# Reshaping an antibody against a glutaredoxin domain

The antibody covers a loop-rich surface, edged by helices, on a glutaredoxin domain-containing protein from unclassified Nitrospirota. The patch mixes charged side chains, glycines and a tryptophan.

Target: MILYSTDWCPQCKKAKAYLDSLGVSLVEYDVDADEAKRAEMLEKSKGSRGVPLIDVEGIIIRGNNQAAIKKAVEKKRNPE

Starting antibody Fv: VH: EVQLVESGGGLVKPGGSLKLSCAASGFTFSKFDMSWVRQTPEKRLEWVATITSNGKYIYYPDSVKGRFTISRDNAKNSLYLQMSSLRSEDTAMYYCAREALLSPKEENEGYWGQGTSVTVSS VL: EIVLTQSPALMAASPGEKVTITCSVSLSASNALFFWYQQKSETSPKPWIYGYSKLVSGVPVRFSGSGSGTSYSLTISSMEAEDAATYYCQQEVNGIQTFGGGTKLEIK

The predicted pose of the binder on its target:
Amino acid sequence: MILYSTDWCPQCKKAKAYLDSLGVSLVEYDVDADEAKRAEMLEKSKGSRGVPLIDVEGIIIRGNNQAAIKKAVEKKRNPE
Amino acid sequence: EVQLVESGGGLVKPGGSLKLSCAASGFTFSKFDMSWVRQTPEKRLEWVATITSNGKYIYYPDSVKGRFTISRDNAKNSLYLQMSSLRSEDTAMYYCAREALLSPKEENEGYWGQGTSVTVSS
Amino acid sequence: EIVLTQSPALMAASPGEKVTITCSVSLSASNALFFWYQQKSETSPKPWIYGYSKLVSGVPVRFSGSGSGTSYSLTISSMEAEDAATYYCQQEVNGIQTFGGGTKLEIK
């Protein structure tokens, strides 16, 4: 699971805390420090620079939408 | 020092076309998303177009979609706006803008040029 | 359609007064980006505040930004003559940018 963020973003911090509470394996990228990961994020968002962007194993979630995050995590843990 | 210098503005008749250019210097142009923003005679600011740093993704408001084309040439540090089917409501000062990155560093901040004037009049 | 409504459209303040300019946004999103711009006569708009609260380099510390959701404010703790300008708010959501109508701030 991937979180695209910046260091100072309050919504990114809330999203990280929520993802941690779900017990997921999380990789976080700072998109202003890492140009390659910024390009990767923009590919998934189709050019939108808004953070956070969350990739739940191919399910792209824009913003700290905890209901959508929870549904995506549950779908990947229980694929039926 | 960061510089953005717009050119190509002028007087054009309704239905006409015009191509604006913006020359960038003093920063790594290919790092930043770029936009055109216009200011009407009534002093309203209107976003016109955005192109991502690698040129792959482009956004327009409905008011210009299909009439305007934003493009960039990272090798020449240049941003362009091709305008067609011009209308009187397109009359404005057109600004070239570097979009901020989101980290709070001076080198990542937004910047606007001085603008180039476009007048669409019979 | 997203609309940004600035209030007031026009105001004046004496030196030393506290100034508050507001911007109401018709649609909020947790991934929205928010900005303020200052424009003086005969010049281009300048980025002033980004991320709703972070001052652009060189902006005096008497300026602050705040807000969340659909309501944002730019505050000057103590008005100075050089602060007379027009201030614009801006939101970006999913690549779409919208500006407020501006607030013209005059010195008394």
């Amino acid at each position: 699971m991937i979180l695209y963020s910046t260091d100072w973003c309050p919504q990114c911090k809330k999203a990280k805390a929520y993802l941690d509470s779900l017990g997921v394996s999380l990789v976080e990228y700072d998109v202003d420090a890492d140009e390659a990961k910024r390009a990767e994020m923009l590919e998934k968002s189709k050019g939108s620079r808004g953070v956070p962007l969350i990739d739940v194993e191919g399910i792209i979630i824009r913003g700290n939408n905890q209901a959508a995050i929870k549904k995506a995590v549950e779908k990947k843990r229980n694929p039926e | 020092e960061v510089q953005l210098v717009e050119s190509g503005g002028g007087l054009v008749k309704p239905g006409g076309s015009l191509k604006l250019s913006c020359a960038a210097s003093g920063f790594t142009f290919s790092k930043f998303d770029m936009s055109w923003v216009r200011q009407t005679p009534e002093k309203r600011l209107e976003w016109v177009a955005t192109i991502t740093s690698n040129g792959k993704y482009i956004y327009y408001p409905d008011s210009v979609k299909g009439r305007f084309t934003i493009s960039r040439d990272n090798a020449k540090n240049s941003l362009y706006l091709q305008m067609s089917s011009l209308r009187s409501e397109d009359t404005a000062m057109y600004y070239c803008a570097r979009e901020a990155l989101l980290s709070p560093k001076e080198e990542n901040e937004g910047y606007w040029g001085q603008g180039t004037s476009v007048t669409v009049s019979s | 359609e997203i609309v940004l409504t600035q209030s007031p459209a026009l105001m004046a303040a004496s030196p030393g007064e506290k100034v508050t300019i507001t911007c109401s946004v018709s649609l909020s999103a947790s991934n929205a980006l928010f900005f303020w711009y200052q424009q003086k006569s005969e010049t281009s708009p300048k980025p002033w505040i980004y991320g709703y609260s972070k001052l652009v380099s060189g902006v005096p510390v008497r300026f602050s930004g705040s807000g969340s959701g659909t309501s944002y404010s730019l505050t000057i703790s103590s008005m100075e003559a050089e602060d007379a300008a027009t201030y614009y708010c801006q939101q970006e959501v999913n690549g779409i940018q919208t500006f407020g109508g501006g607030t013209k701030l005059e010195i008394k």

All structures and outcomes here come from computer predictions, not measurements. Each design is compared with the reference, the best one so far. Numbering is sequential along each chain; antibody residues are marked VH or VL, and unmarked residues are the target's.

## Design 1

Q: What does isoleucine in place of VL Asn31 do?

A: It brings a large predicted loss. Isoleucine keeps the CDR-L1 contacts with Gly50 and Gly63 and adds Val51 and Arg62, but neighbouring VL Ser30 loses Gln11 and its hydrogen bond to the Asn64 backbone. The branched side chain may unsettle the loop.

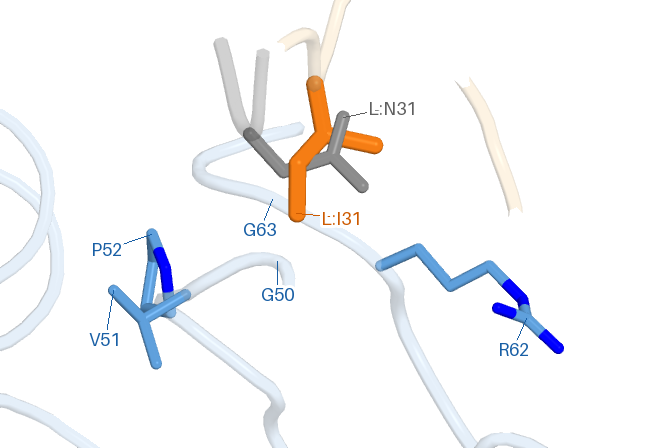
Isoleucine (orange) replaces VL Asn31 (gray) near target Gly50, Val51, Arg62 and Gly63 (blue). The close-ups each come from a single predicted structure, whose polar contacts are dashed; the text counts only contacts that most of the models share.

## Design 2

Q: How do glutamine in place of VH Lys31 and asparagine in place of VH Leu102 fare?

A: They come out behind in the prediction. Glutamine turns a glancing contact with Glu35 into a hydrogen bond. Asparagine, in CDR-H3, loses leucine's packing against Val51 and backbone hydrogen bond to Trp8. Lost hydrophobic contact is a plausible cause, though neither substitution is tested alone.

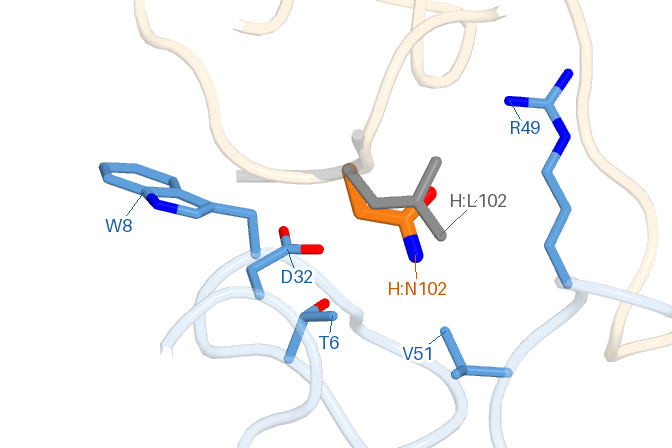
Asparagine replaces VH Leu102 near Thr6, Trp8 and Val51.

## Design 3

Q: What about lysine in place of VH Thr52 and leucine in place of VL Lys54?

A: The pair ranks worse. Leucine rests against Trp8 as its predecessor does. The new CDR-H2 lysine gains a hydrogen bond to the Gly47 backbone but brings positive charge close to Arg49, and repulsion may outweigh the bond.

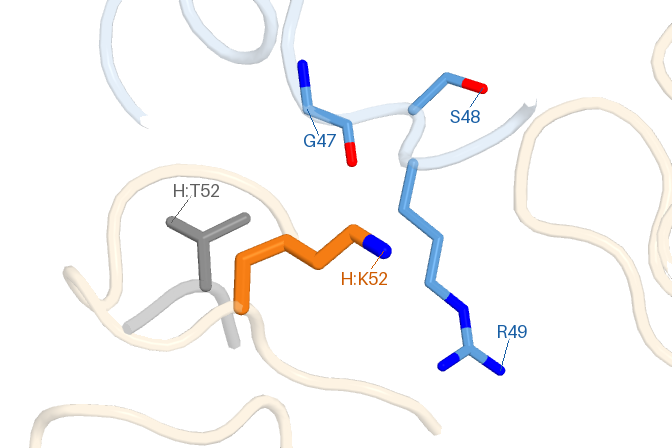
Lysine replaces VH Thr52 near Gly47, Ser48 and Arg49.

## Design 4

Q: What follows from glutamine in place of VH Glu99 and glycine in place of VH Pro104?

A: The prediction is essentially unchanged. A hydrogen bond replaces the salt bridge to Arg49, and glycine gives up proline's contact with Trp8. VH Asp33 also loses its salt bridge to Arg38. These contacts appear dispensable here, perhaps partly because VL Glu92 still pairs with Arg49.

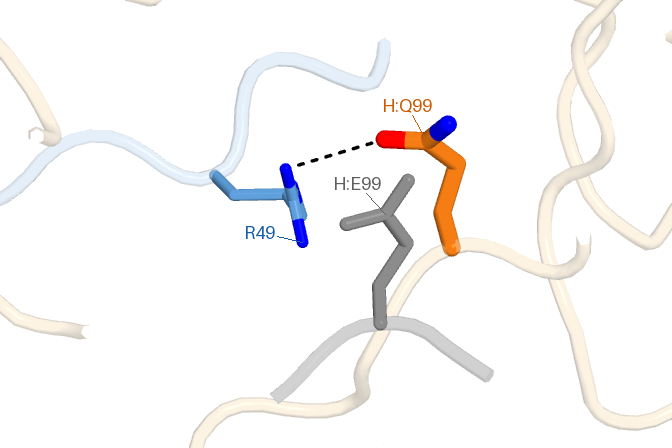
Glutamine replaces VH Glu99 beside Arg49.

## Design 5

Q: How does the antibody take methionine in place of VH Tyr57 and glutamine in place of VL Phe35?

A: It becomes a poorer predicted binder. Tyrosine hydrogen-bonds to Glu43 and lies against Lys46 and Gly47; methionine only packs against Leu42 and Glu43. The salt bridge from VH Lys56 to Glu43 also goes. A loosened CDR-H2 may be responsible, although glutamine's loss of a faint Arg49 contact could contribute.

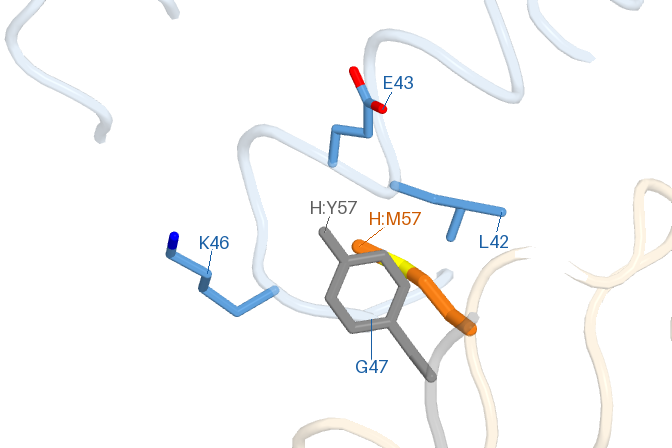
Methionine replaces VH Tyr57 near Leu42, Glu43, Lys46 and Gly47.

## Design 6

Q: What comes of phenylalanine in place of both VH Asp33 and VH Tyr59?

A: The design ranks better and becomes the reference. VH Phe33, in CDR-H1, trades the Arg38 salt bridge for packing against Leu42 and Arg49. VH Phe59 stays on Gly47 but, lacking a hydroxyl, drops the hydrogen bonds to the Lys46 and Ser48 backbone. Nonpolar packing may be worth more than these polar links, but the credit cannot be divided.

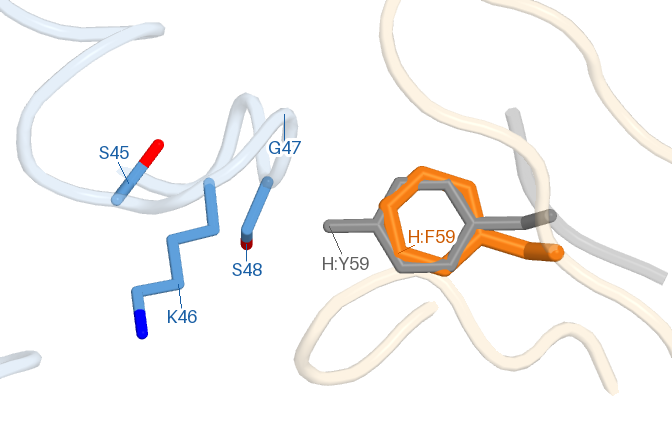
Phenylalanine replaces VH Tyr59 beside Lys46, Gly47 and Ser48.

## Design 7

Q: What is the effect of tyrosine in place of VH Leu101?

A: A predicted gain, and it is carried forward. Leucine only grazes Asp32 and Arg38, whereas tyrosine settles against Val31, Arg38 and Arg49. Its broad ring probably fills space that leucine leaves open, and aromatic faces suit arginine.

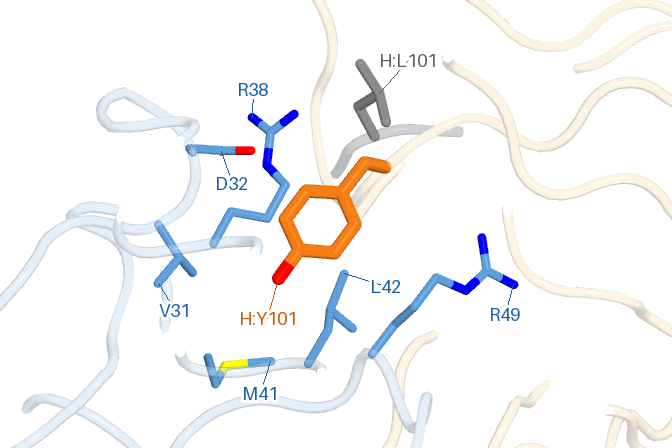
Tyrosine replaces VH Leu101 near Val31, Arg38 and Arg49.

## Design 8

Q: Where do asparagine in place of VH Thr52 and glycine in place of VL Leu33 leave the design?

A: Far behind in the prediction. Neither new residue keeps steady contact with the target. Threonine has little to lose, but leucine covers Arg49 and Gly50, so removing its side chain is the likelier cause.

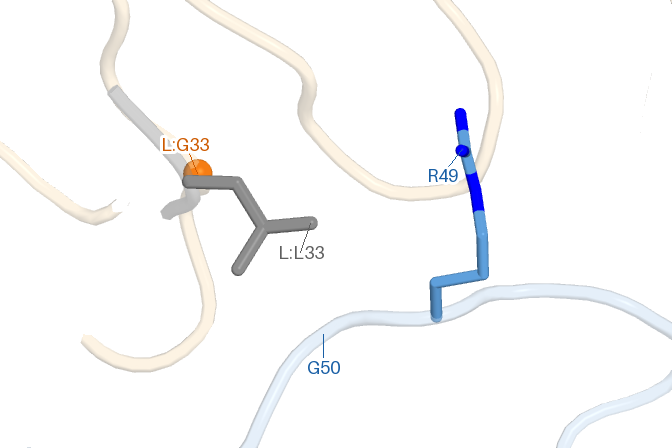
Glycine replaces VL Leu33 beside Arg49 and Gly50.

## Design 9

Q: What happens with lysine in place of VL Glu92?

A: The design ranks far worse. The CDR-L3 salt bridge to Arg49 gives way to neighbouring positive charges. This single substitution suggests that charge matters here, without separating lost attraction from added repulsion.

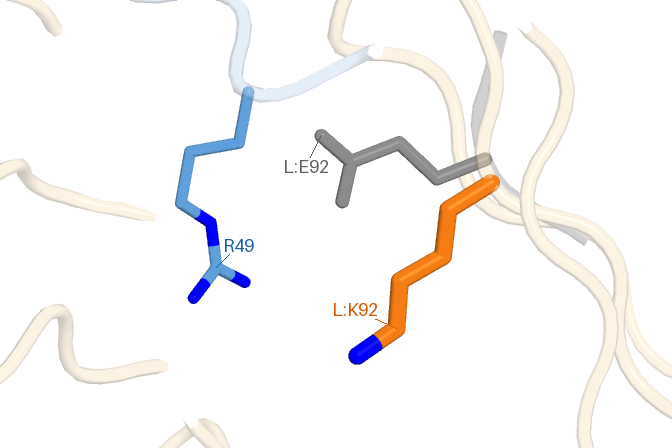
Lysine replaces VL Glu92 beside Arg49.

## Design 10

Q: How does lysine in place of VH Ser103 compare?

A: It ranks about level, so the reference stays. Lysine exchanges a hydrogen bond to Trp8 for a salt bridge to Asp7, keeping the Trp8 packing and the backbone bond to Asp32. VH Tyr101 also moves toward Glu35. The exchanges may simply cancel.

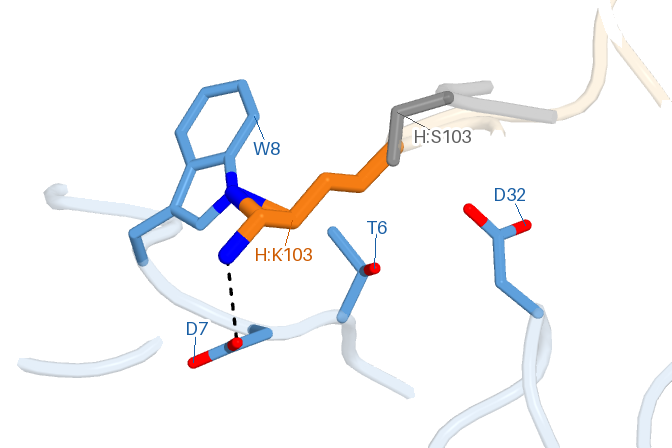
Lysine replaces VH Ser103 near Asp7, Trp8 and Asp32.

## Design 11

Q: What do methionine in place of VH Leu102 and alanine in place of VL Asn94 bring?

A: A predicted loss. Methionine retains Trp8 and Val51 but no longer packs against Asp32, while alanine sheds a marginal contact with Arg62. Leucine's shape may fit better, though these small changes do not clearly explain the result.

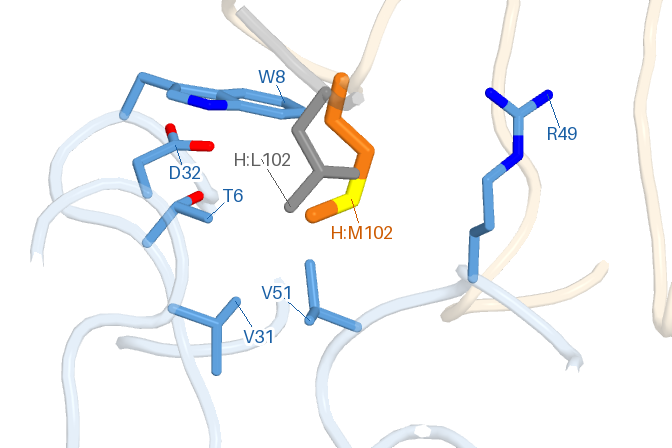
Methionine replaces VH Leu102 near Trp8, Asp32 and Val51.

## Design 12

Q: What about leucine in place of both VH Glu99 and VH Tyr101?

A: This is a poorer predicted binder. VH Leu99 touches Arg49 without a salt bridge, and VH Leu101 gives up the ring's packing against Val31, Arg38 and Arg49. Undoing design 7 could be explanation enough, so the cost at VH 99 is uncertain.

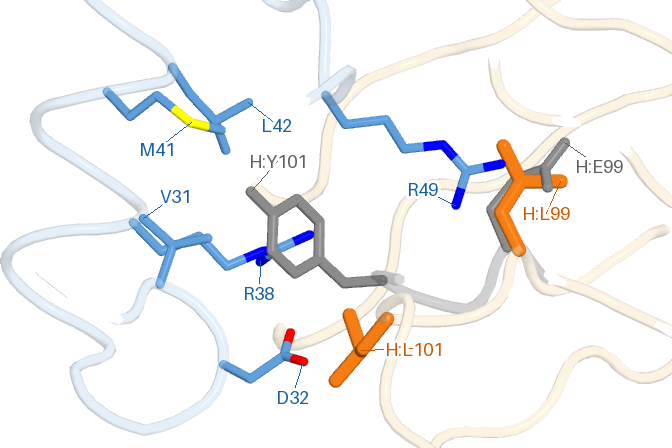
Leucines replace VH Glu99 and VH Tyr101 near Val31, Arg38 and Arg49.

## Design 13

Q: How do glycine in place of VL Asn31 and proline in place of VL Leu33 perform?

A: Together they rank worse. Proline still covers Arg49 and Gly50. Glycine forms a backbone hydrogen bond with Val51 but loses asparagine's packing against Gly50, Arg62 and Gly63. That loss, or an altered loop shape, may be the cause.

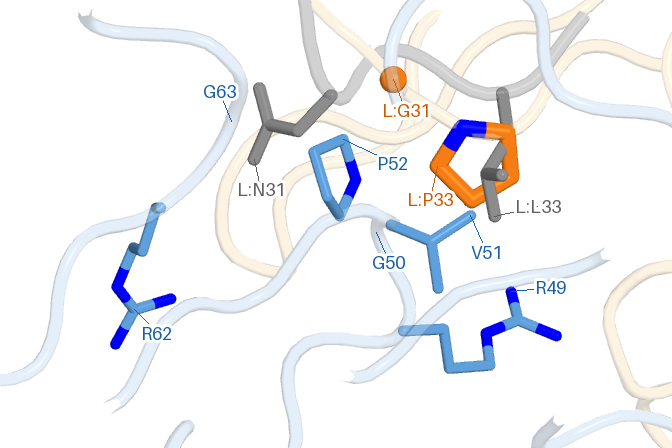
Glycine and proline replace VL Asn31 and VL Leu33 near Arg49, Gly50, Val51 and Gly63.

## Design 14

Q: What does glutamate in place of VL Ser30 change?

A: The design falls behind in the prediction. Glutamate still meets Gly63 and Asn64 but loses Gln11 and the hydrogen bond to the Asn64 backbone, as happens to the serine in design 1. A small hydroxyl side chain seems to suit this spot.

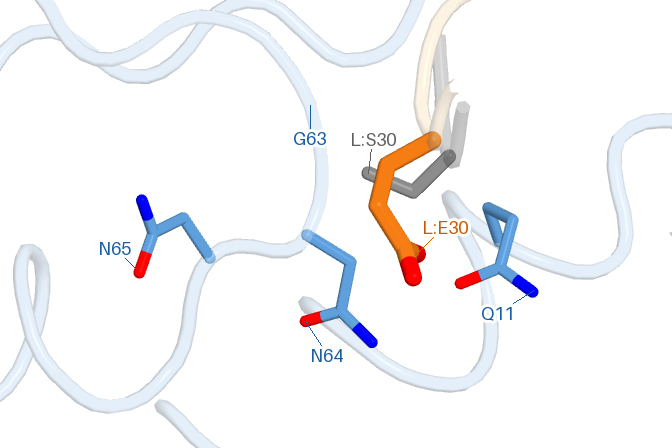
Glutamate replaces VL Ser30 near Gln11, Gly63 and Asn64.

## Design 15

Q: What results from threonine in place of VL Gly51?

A: It comes out ahead in the prediction and is kept. The CDR-L2 glycine only brushes Trp8, and threonine makes no steady target contact. VH Tyr101 shifts from Val31 and Arg49 toward Asp32 and Glu35, but a similar shift brings no gain in design 10, so the contacts leave this result unexplained.

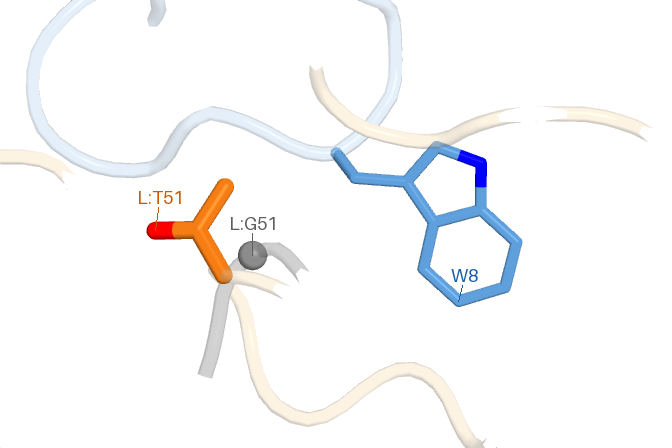
Threonine replaces VL Gly51 near Trp8.

## The best design and what the target favors

Design 15 is the best overall and a far better predicted binder than the start, with a confidently modelled interface. It carries VH Phe33, VH Phe59, VH Tyr101 and VL Thr51.

Final sequence: VH: EVQLVESGGGLVKPGGSLKLSCAASGFTFSKFFMSWVRQTPEKRLEWVATITSNGKYIFYPDSVKGRFTISRDNAKNSLYLQMSSLRSEDTAMYYCAREAYLSPKEENEGYWGQGTSVTVSS VL: EIVLTQSPALMAASPGEKVTITCSVSLSASNALFFWYQQKSETSPKPWIYTYSKLVSGVPVRFSGSGSGTSYSLTISSMEAEDAATYYCQQEVNGIQTFGGGTKLEIK

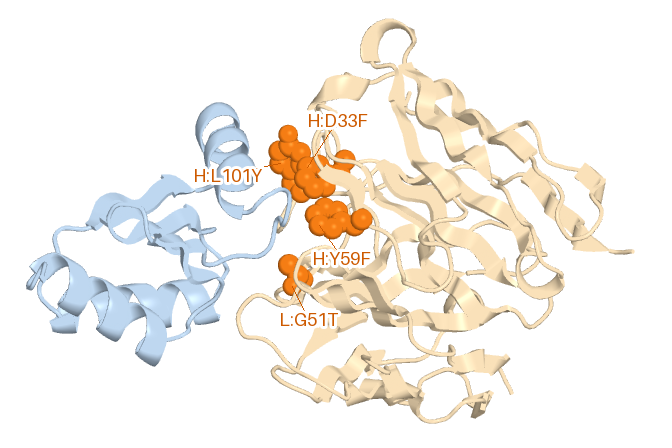
The final complex shows the target in pale blue, the antibody in pale orange and the substituted side chains as orange spheres.

The predictions favor surrounding Arg49 with an acid at VL 92 and nonpolar side chains at VL 33 and VH 33. VH Glu99 also pairs with it, though glutamine appears tolerated. They favor tyrosine at VH 101 against Arg38, leucine at VH 102 against Thr6 and Val51, and rings at VH 57 and VH 59 over Gly47, with VH Tyr57 and VH Lys56 holding Glu43. Compact polar residues, VL Ser30 and VL Asn31, suit the stretch around Gly63 and Asn64, and threonine is preferred to glycine at VL 51. Evidence from paired substitutions is less certain.

The predictions argue against positive charge near Arg49, stripping side chains that cover the Arg49 and Gly50 loop, and placing glutamate at VL 30 or isoleucine at VL 31.